# Reading a Nanobody Interface, One Edit at a Time

The target is a DUF971 family protein from Ilumatobacter; the sequence shown may be one domain of it. The binder is a nanobody, a single antibody domain that reaches its target mainly through three loops, CDR1, CDR2 and CDR3. Residues are numbered sequentially along each chain.

Target sequence: MSAGDVVGIEVERDSHMAVTFDDDVTVRYGVGELRLACPCATCVGRRNAGESVSPAVERGELVSITDAALAGAFGINLDWSDGHRTGIYAWTYLREAFDTGRLGTAA

Starting design: QVQLVESGGGLVQAGGSLRLSCAASGFISSNGIMAWYRQAPGKEREWVAAIRLGSGITRYADSVKGRFTISRDNAKNTVYLQMNSLKPEDTAVYYCNVFNNDEDGLAEGYWGQGTQVTVSA

Modelled complex:
Amino acid sequence: MSAGDVVGIEVERDSHMAVTFDDDVTVRYGVGELRLACPCATCVGRRNAGESVSPAVERGELVSITDAALAGAFGINLDWSDGHRTGIYAWTYLREAFDTGRLGTAA
Amino acid sequence: QVQLVESGGGLVQAGGSLRLSCAASGFISSNGIMAWYRQAPGKEREWVAAIRLGSGITRYADSVKGRFTISRDNAKNTVYLQMNSLKPEDTAVYYCNVFNNDEDGLAEGYWGQGTQVTVSA
Repeated sequence: MSAGDVVGIEVERDSHMAVTFDDDVTVRYGVGELRLACPCATCVGRRNAGESVSPAVERGELVSITDAALAGAFGINLDWSDGHRTGIYAWTYLREAFDTGRLGTAA
Repeated sequence: QVQLVESGGGLVQAGGSLRLSCAASGFISSNGIMAWYRQAPGKEREWVAAIRLGSGITRYADSVKGRFTISRDNAKNTVYLQMNSLKPEDTAVYYCNVFNNDEDGLAEGYWGQGTQVTVSA
């Protein structure tokens, strides 16, 4: 299953975001893994260059979601406690990451 | 700020019906999701049904398909869960949830305090 509607979203700012997809699969995405996997152009560029996306998370420091905004029907923008605020996480990106074992755990 | 108030829970015999209501106050954007969840004692909260506020598309957990219907009264900012053919395993506290952008464009999730549904054999 590639793209599907999201039918439930729960944000626990200091812990995880849980997403329920329209095939009744719920995935929990940890805040640290979400921050490191930020899909914005800056973070993609840093990963491609072998640079740290978030030195704080890589040192084991707590990061939290400070704000969120739905981006139409296709995804969610997350703002982070380290000041990063440019990531829009498409639901298809999150689902593919789960399906391939890169992000998230079944709830 | 959104507040959600559930009502309509109660005690019913197996095979019976109940209609839950979730009245929302405050701003609700057109791209949000309203959903019902339930939690039985000692179990994790589970998703039951959802309605997309913009499209009106509805979805249901497999365990309730064909028995439960989610609907929305746009004029009253209220979401309903019609529960038919109730079974003892439907016994739970039912929670209304909304996740939507507020007036400033910032998304928030809001939960009601829940309404108890008890289905006796």

How does the starting design sit? In the modelled complex, CDR1 and CDR2 lie over the target's V6, V7 and D22. I33 and A50 pack on V7, R52 hydrogen-bonds to the backbone of V6, and R59 forms a salt bridge with D22. CDR3 runs along another stretch, D67 to L70: F99 packs on L70 and nearby hydrophobic residues, L106 packs on D67, and A107 pairs backbone to backbone with A68. The binder's framework joins in, with W47 on V7 and R45 in a salt bridge with E10.

Structures and outcomes alike are computed, not measured, so every effect on binding below is a model's reasonable guess. Each variant is compared with the running best, which at first is the starting design.

## 1. R52->F

What happens when R52, in CDR2, gives up its charged chain for an aromatic ring?

Result: the edit is expected to reduce affinity greatly. In the running best, R52 hydrogen-bonds to the backbone of the target's V6. With F52 the model settles on no trustworthy placement, so no new contacts can be read. A likely reason is that phenylalanine has neither the charge nor the hydrogen-bonding ability of arginine. The running best keeps R52.

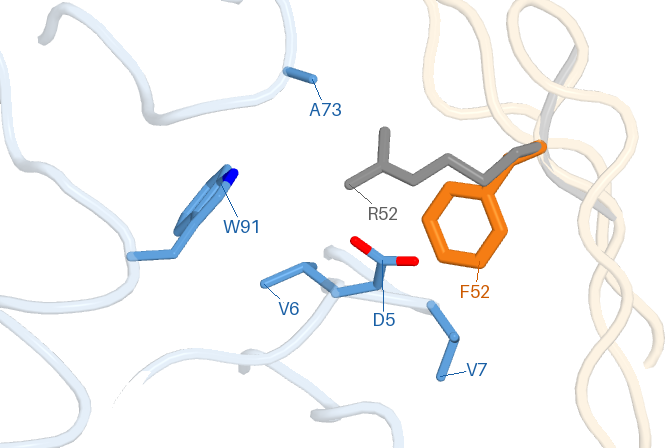
R52->F laid onto the earlier design's pose, with the old side chain in gray, the new one in orange and target residues D5, V6, V7, A73 and W91 in blue. In every panel, a dashed line is a polar contact in that particular model; the text follows the consensus of the predictions, so the two can differ.

## 2. G105->A

G105 sits in CDR3 and has no side chain. What does adding a single methyl group do?

Result: a large reduction in affinity is expected. G105 only grazes the target's A68 and A69, and the variant has no reliable predicted pose. Little contact was there to lose, so the contacts don't explain the size of the drop; perhaps even a small side chain is too much here. G105 stays.

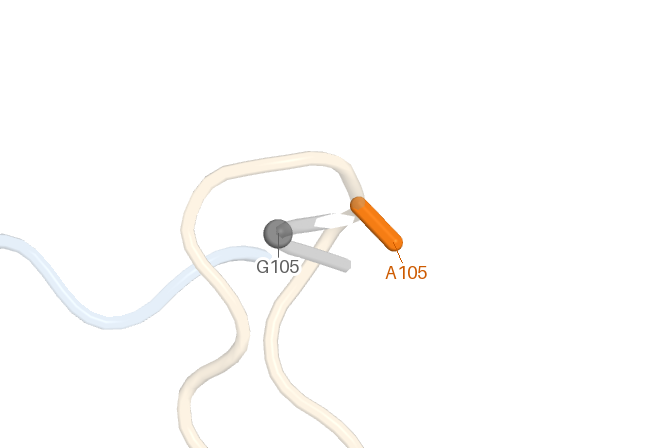
G105->A laid onto the earlier design's pose, where no target residue is close enough to be drawn.

## 3. R59->Y

R59 lies toward the end of CDR2. What changes if its positive charge is replaced by tyrosine, a ring with a hydroxyl group?

Result: the edit is expected to enhance affinity greatly. R59 packs on the target's V7 and D22 and forms a salt bridge with D22. Y59 keeps the packing, gives up the salt bridge and gains a hydrogen bond to D5. Tyrosine can offer both an aromatic surface and a polar group, which may suit a site where a valine lies beside two acids. Y59 is carried forward in the running best.

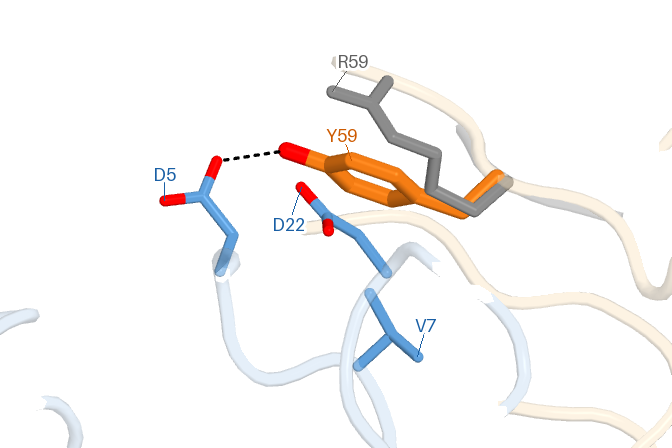
R59->Y with target residues D5, V7 and D22.

## 4. R52->L

Back to position 52, now in the presence of Y59. Can leucine, greasy but not aromatic, serve there?

Result: affinity is expected to fall sharply. Arginine's hydrogen bond to the backbone of the target's V6 has no counterpart, since leucine's side chain cannot form one, and the model finds no dependable pose. As with phenylalanine, the loss of polarity and charge is a plausible cause. R52 remains.

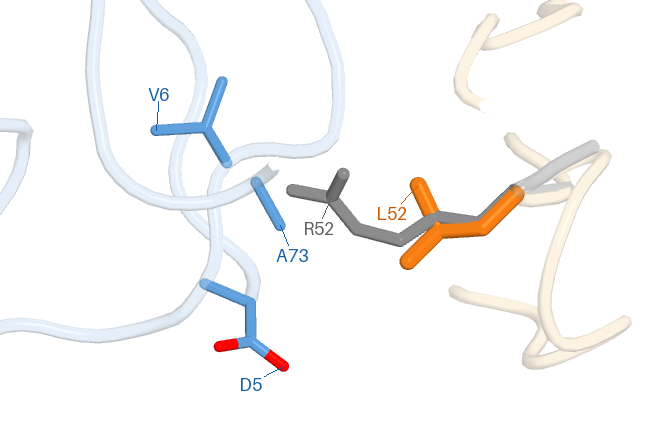
R52->L laid onto the earlier design's pose, with target residues D5, V6 and A73.

## 5. Y59->T

Threonine also carries a hydroxyl group, but on a much smaller side chain. Is that enough at position 59?

Result: this variant is expected to reduce affinity by a large margin. Y59 hydrogen-bonds to the target's D5 and packs on V7 and D22; for T59 no convincing placement emerges. The hydroxyl alone seems not to suffice, perhaps because the ring's packing surface is gone. The running best retains Y59.

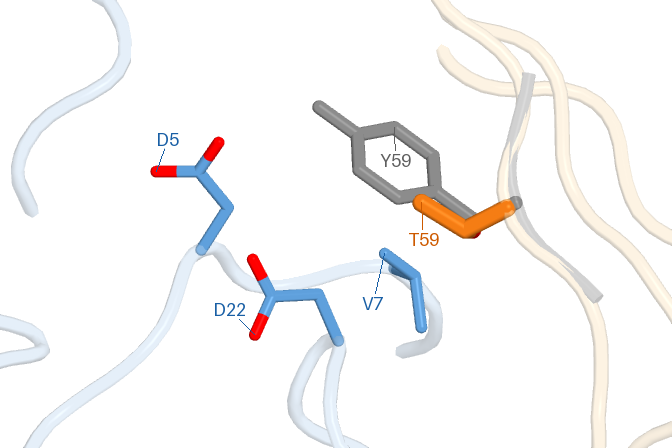
Y59->T laid onto the earlier design's pose, with target residues D5, V7 and D22.

## 6. R52->E

What if the charge at position 52 is reversed, from positive to negative?

Result: a large reduction in affinity is expected. The hydrogen bond from R52 to the backbone of V6 is no longer modelled with any confidence, and neither is the pose as a whole. The target's D5 lies close by, so a second negative charge probably meets repulsion. R52 stays in place.

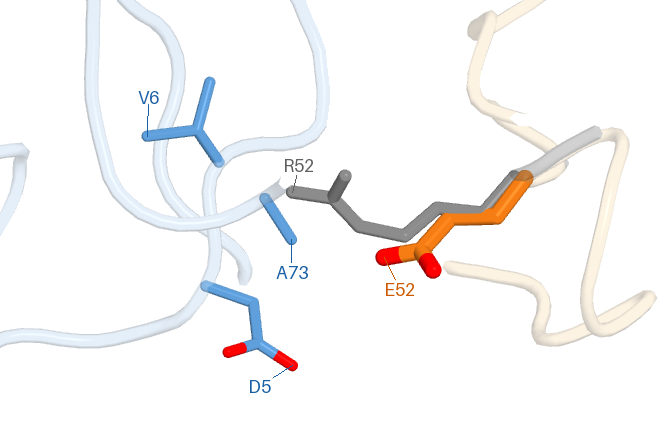
R52->E laid onto the earlier design's pose, with target residues D5, V6 and A73.

## 7. N97->Y

N97 is in CDR3, near the edge of the contact area. What does a large aromatic side chain do there?

Result: the edit is expected to reduce affinity greatly, even though it makes a new contact. N97 scarcely meets the target's I9, whereas Y97 hydrogen-bonds to I9's backbone. Elsewhere, the binder loses E44's salt bridge with R28, W47's hydrogen bond to the backbone of V7, and A107's packing on A68. The bulk of tyrosine may shift the binder, costing more than the new bond returns. N97 is kept.

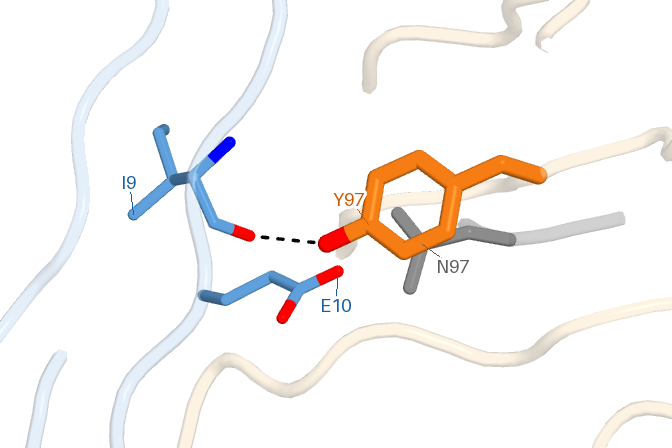
N97->Y with target residues I9 and E10.

## 8. G105->A

The same edit as before now meets a different partner, Y59. Does the new background alter the answer?

Result: it does not; affinity is again expected to drop by a large margin. G105 still has only a faint touch on the target's A68 and A69, and the alanine variant still lacks a credible pose. The contacts again fail to explain the drop, though intolerance of any added side chain remains a fair guess. G105 stays in the running best.

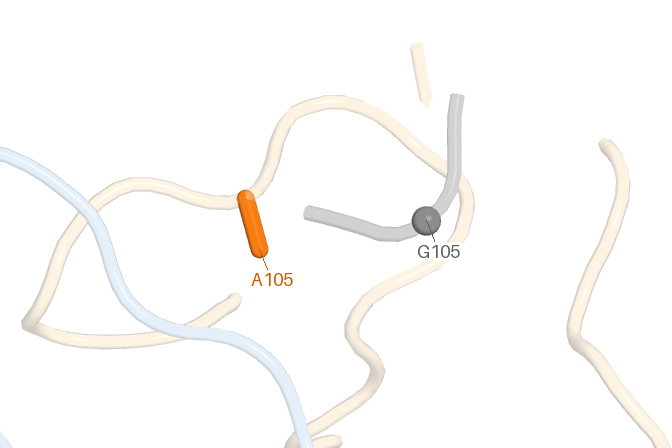
G105->A laid onto the earlier design's pose, with no target residue close enough to be drawn.

## 9. G105->N

Suppose the side chain added at position 105 is polar, and larger than alanine's. How does asparagine fare?

Result: it is expected to reduce affinity, a plain loss rather than a large one. This time there is a pose to read: N105 lightly touches the target's D67, A68 and A69, where glycine touched only the two alanines. The extra brush with D67 forms no listed hydrogen bond, so asparagine adds size without a clear return. G105 holds its place.

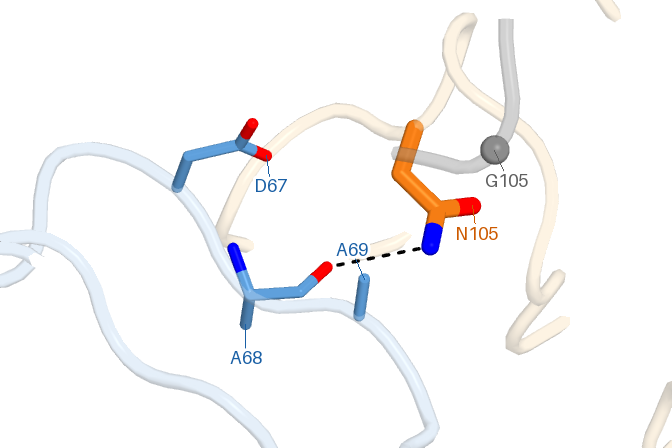
G105->N, with the old binder laid onto the new pose and target residues D67, A68 and A69.

## 10. R52->K

Lysine keeps arginine's positive charge on a different side chain. Does the swap matter at position 52?

Result: the edit is expected to enhance affinity. R52's hydrogen bond to the backbone of V6 gives way to a salt bridge between K52 and the target's D5. Away from the edit, E108 loses its salt bridge with the target's R13, so the gain has a price. A positive charge paired with an acid offers a reasonable explanation. K52 joins Y59 in the running best.

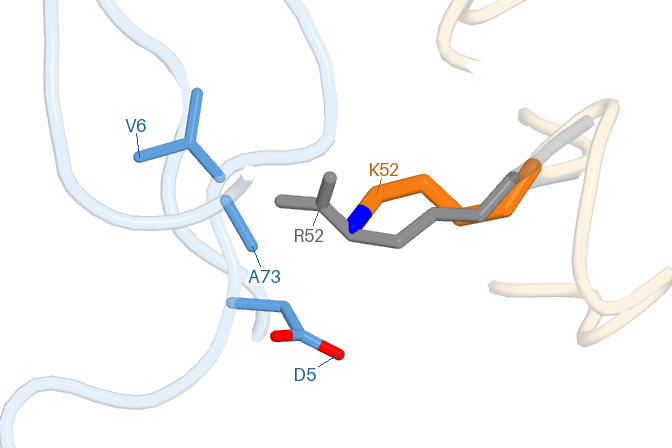
R52->K with target residues D5, V6 and A73.

## 11. Y59->N

Could asparagine, polar but without a ring, replace Y59 now that K52 is beside it in CDR2?

Result: affinity is expected to fall greatly. Y59 hydrogen-bonds to D5 and packs on D5, V7 and D22, while N59 yields no pose worth trusting. Like threonine, asparagine is polar but lacks the aromatic surface, which may be what is missing. Y59 stays.

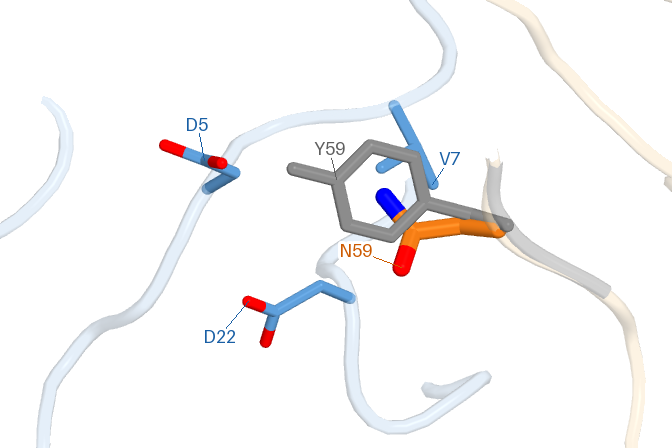
Y59->N laid onto the earlier design's pose, with target residues D5, V7 and D22.

## 12. K52->G

What remains if the side chain at position 52 is removed altogether?

Result: the variant is expected to reduce affinity by a large margin. K52's salt bridge with the target's D5 cannot survive, because glycine has no side chain to make it, and the predicted complex loses its definition. The missing positive charge is the simplest explanation. The running best keeps K52.

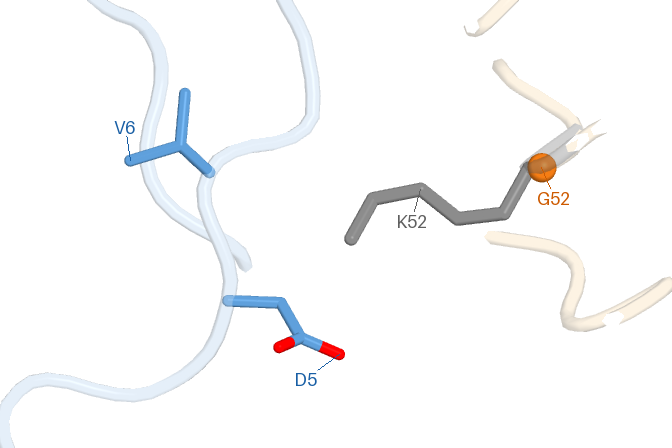
K52->G laid onto the earlier design's pose, with target residues D5 and V6.

## 13. Y59->W

Tryptophan is aromatic too, but larger than tyrosine and without the hydroxyl. Is a ring enough?

Result: a steep loss of affinity is expected. Tyrosine's hydrogen bond to D5 and its packing on D5, V7 and D22 are replaced by no pose the model can vouch for. Greater size, the missing hydroxyl or both could be responsible; this variant cannot separate them. Y59 is retained.

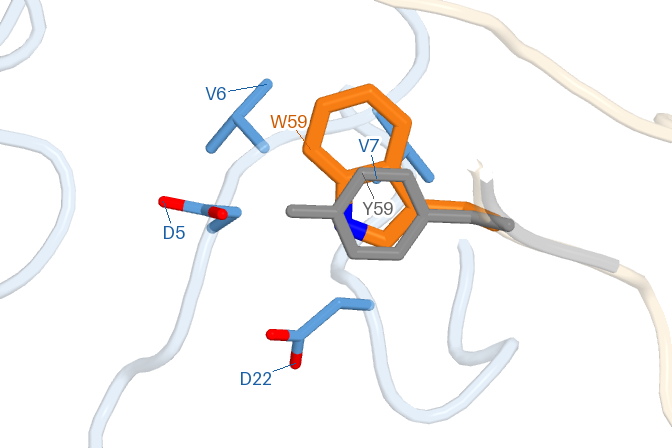
Y59->W laid onto the earlier design's pose, with target residues D5, V6, V7 and D22.

## 14. I33->P

I33 sits in CDR1. What does proline, hydrophobic but rigid, do in its place?

Result: the edit is expected to reduce affinity greatly. I33 packs on the target's V7, hydrophobic against hydrophobic, and P33 leaves the model without a firm pose. Proline restricts the backbone and is smaller than isoleucine, so either loop shape or packing may suffer. I33 stays.

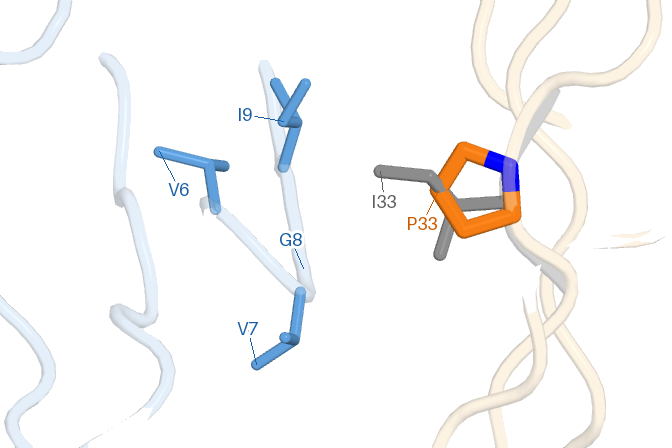
I33->P laid onto the earlier design's pose, with target residues V6, V7, G8 and I9.

## 15. A107->F

A107 is a small residue in CDR3. Does a big aromatic side chain buy more contact?

Result: it does touch more of the target, yet affinity is expected to fall by a large margin. A107 pairs backbone to backbone with A68 and packs on A68 and A69. F107 packs on R13, T66, D67 and A68, but the backbone pairing disappears. E108 regains its salt bridge with R13, while Y59 loses its packing on D5 and F99 its packing on V11. Phenylalanine is probably too bulky for this close approach. A107 remains.

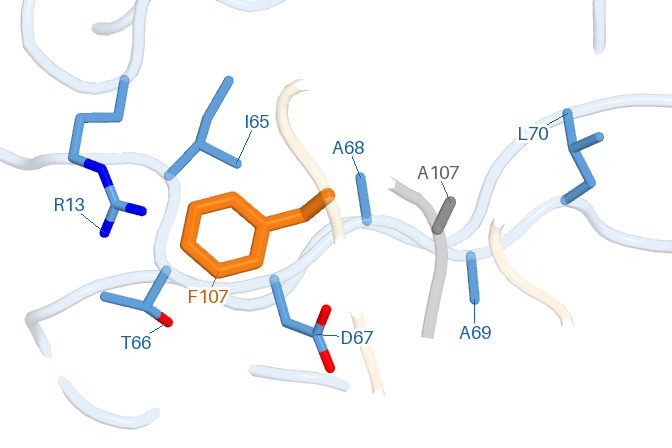
A107->F with target residues R13, I65, T66, D67, A68, A69 and L70.

## 16. Y59->E

What if position 59 receives a negative charge?

Result: this edit is expected to reduce affinity greatly. The hydrogen bond to D5 and the packing on D5, V7 and D22 give way to an unresolved pose. With two aspartates of the target nearby, charge repulsion is a likely cause. Y59 stays in the running best.

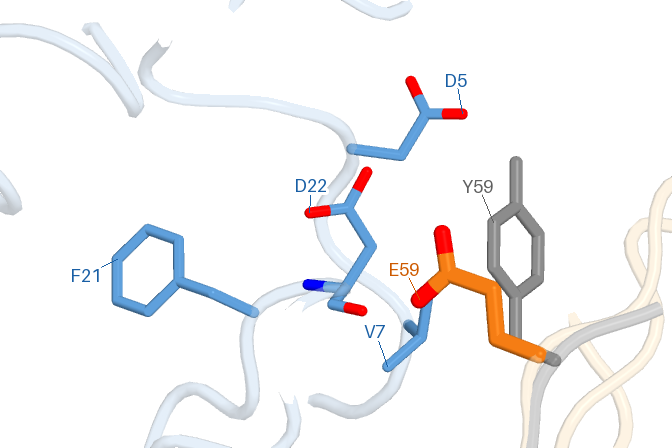
Y59->E laid onto the earlier design's pose, with target residues D5, V7, F21 and D22.

## 17. L106->H

L106 lies in CDR3, between G105 and A107. What does trading its greasy side chain for histidine's polar ring do?

Result: the edit is expected to enhance affinity. L106 packs on the target's D67; H106 keeps that packing and adds a hydrogen bond to the same residue. A polar ring plausibly suits an acidic neighbor better than leucine does. H106 is carried forward with K52 and Y59.

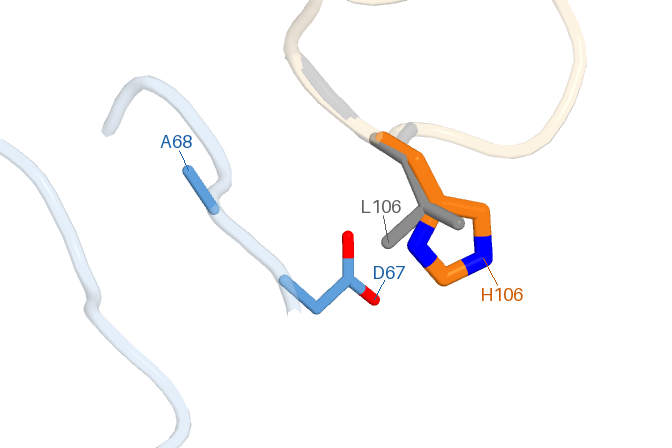
L106->H with target residues D67 and A68.

## 18. N97->F

Position 97 again, this time with an aromatic ring that has no hydroxyl. Does the greasier choice behave differently from tyrosine?

Result: no, a large reduction in affinity is expected here too. N97's faint touch on I9 becomes real packing by F97, and N31 and I33 gain packing on L70 and I9. Against that, Y37 loses its packing on E10 and D62 its backbone hydrogen bond to D24, although D62 also escapes a like-charge approach to D24. A bulky ring may again disturb the framework's fit. N97 stays.

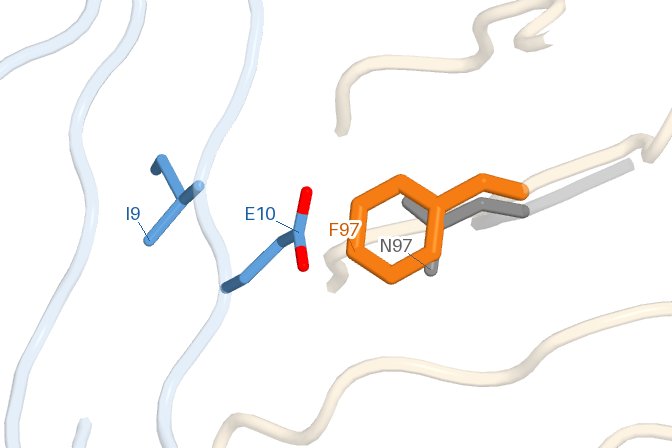
N97->F with target residues I9 and E10.

## The final design

The overall best is the variant carrying R52->K, R59->Y and L106->H, with predicted affinity far above that of the starting design.

Final design: QVQLVESGGGLVQAGGSLRLSCAASGFISSNGIMAWYRQAPGKEREWVAAIKLGSGITYYADSVKGRFTISRDNAKNTVYLQMNSLKPEDTAVYYCNVFNNDEDGHAEGYWGQGTQVTVSA

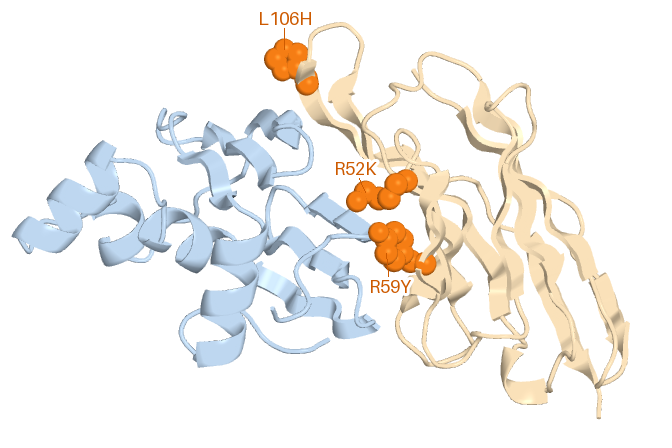
The whole final complex, with the target in pale blue, the binder in pale orange and the side chains that differ from the start as orange spheres.

## What this target wants from a binder

The predictions favor a binder that answers the target's acids without crowding its strands. At position 52, they favor a positive charge: lysine, which in the final model meets both D5 and the backbone of V6, ranks above arginine, while phenylalanine, leucine, glutamate and glycine all fare much worse. At position 59, they favor tyrosine, which reaches D5 and packs on V7 and D22. Arginine is weaker there, and threonine, asparagine, tryptophan and glutamate fall far behind, so neither a ring nor a polar group alone appears sufficient.

In CDR3, histidine at 106 is preferred to leucine beside D67. Its neighbors call for restraint: glycine at 105 and alanine at 107 outrank every larger residue tried. At 97, asparagine outranks tyrosine and phenylalanine, whose new contacts come with losses elsewhere. In CDR1, isoleucine at 33 suits the hydrophobic patch around V6 and V7; proline does not, though other hydrophobic residues remain untested.

The rest of the interface was never varied, so its value is inferred from contacts alone: F99 on I9, V11, L70 and I76, W47 on V7, and salt bridges from R45 to E10, E44 to R28 and E108 to R13. The advice, then, is to place positive or polar groups near D5 and D67, avoid negative charge near D5 and D22, keep side chains small where CDR3 runs close to A68, and not judge an edit by its new contacts alone.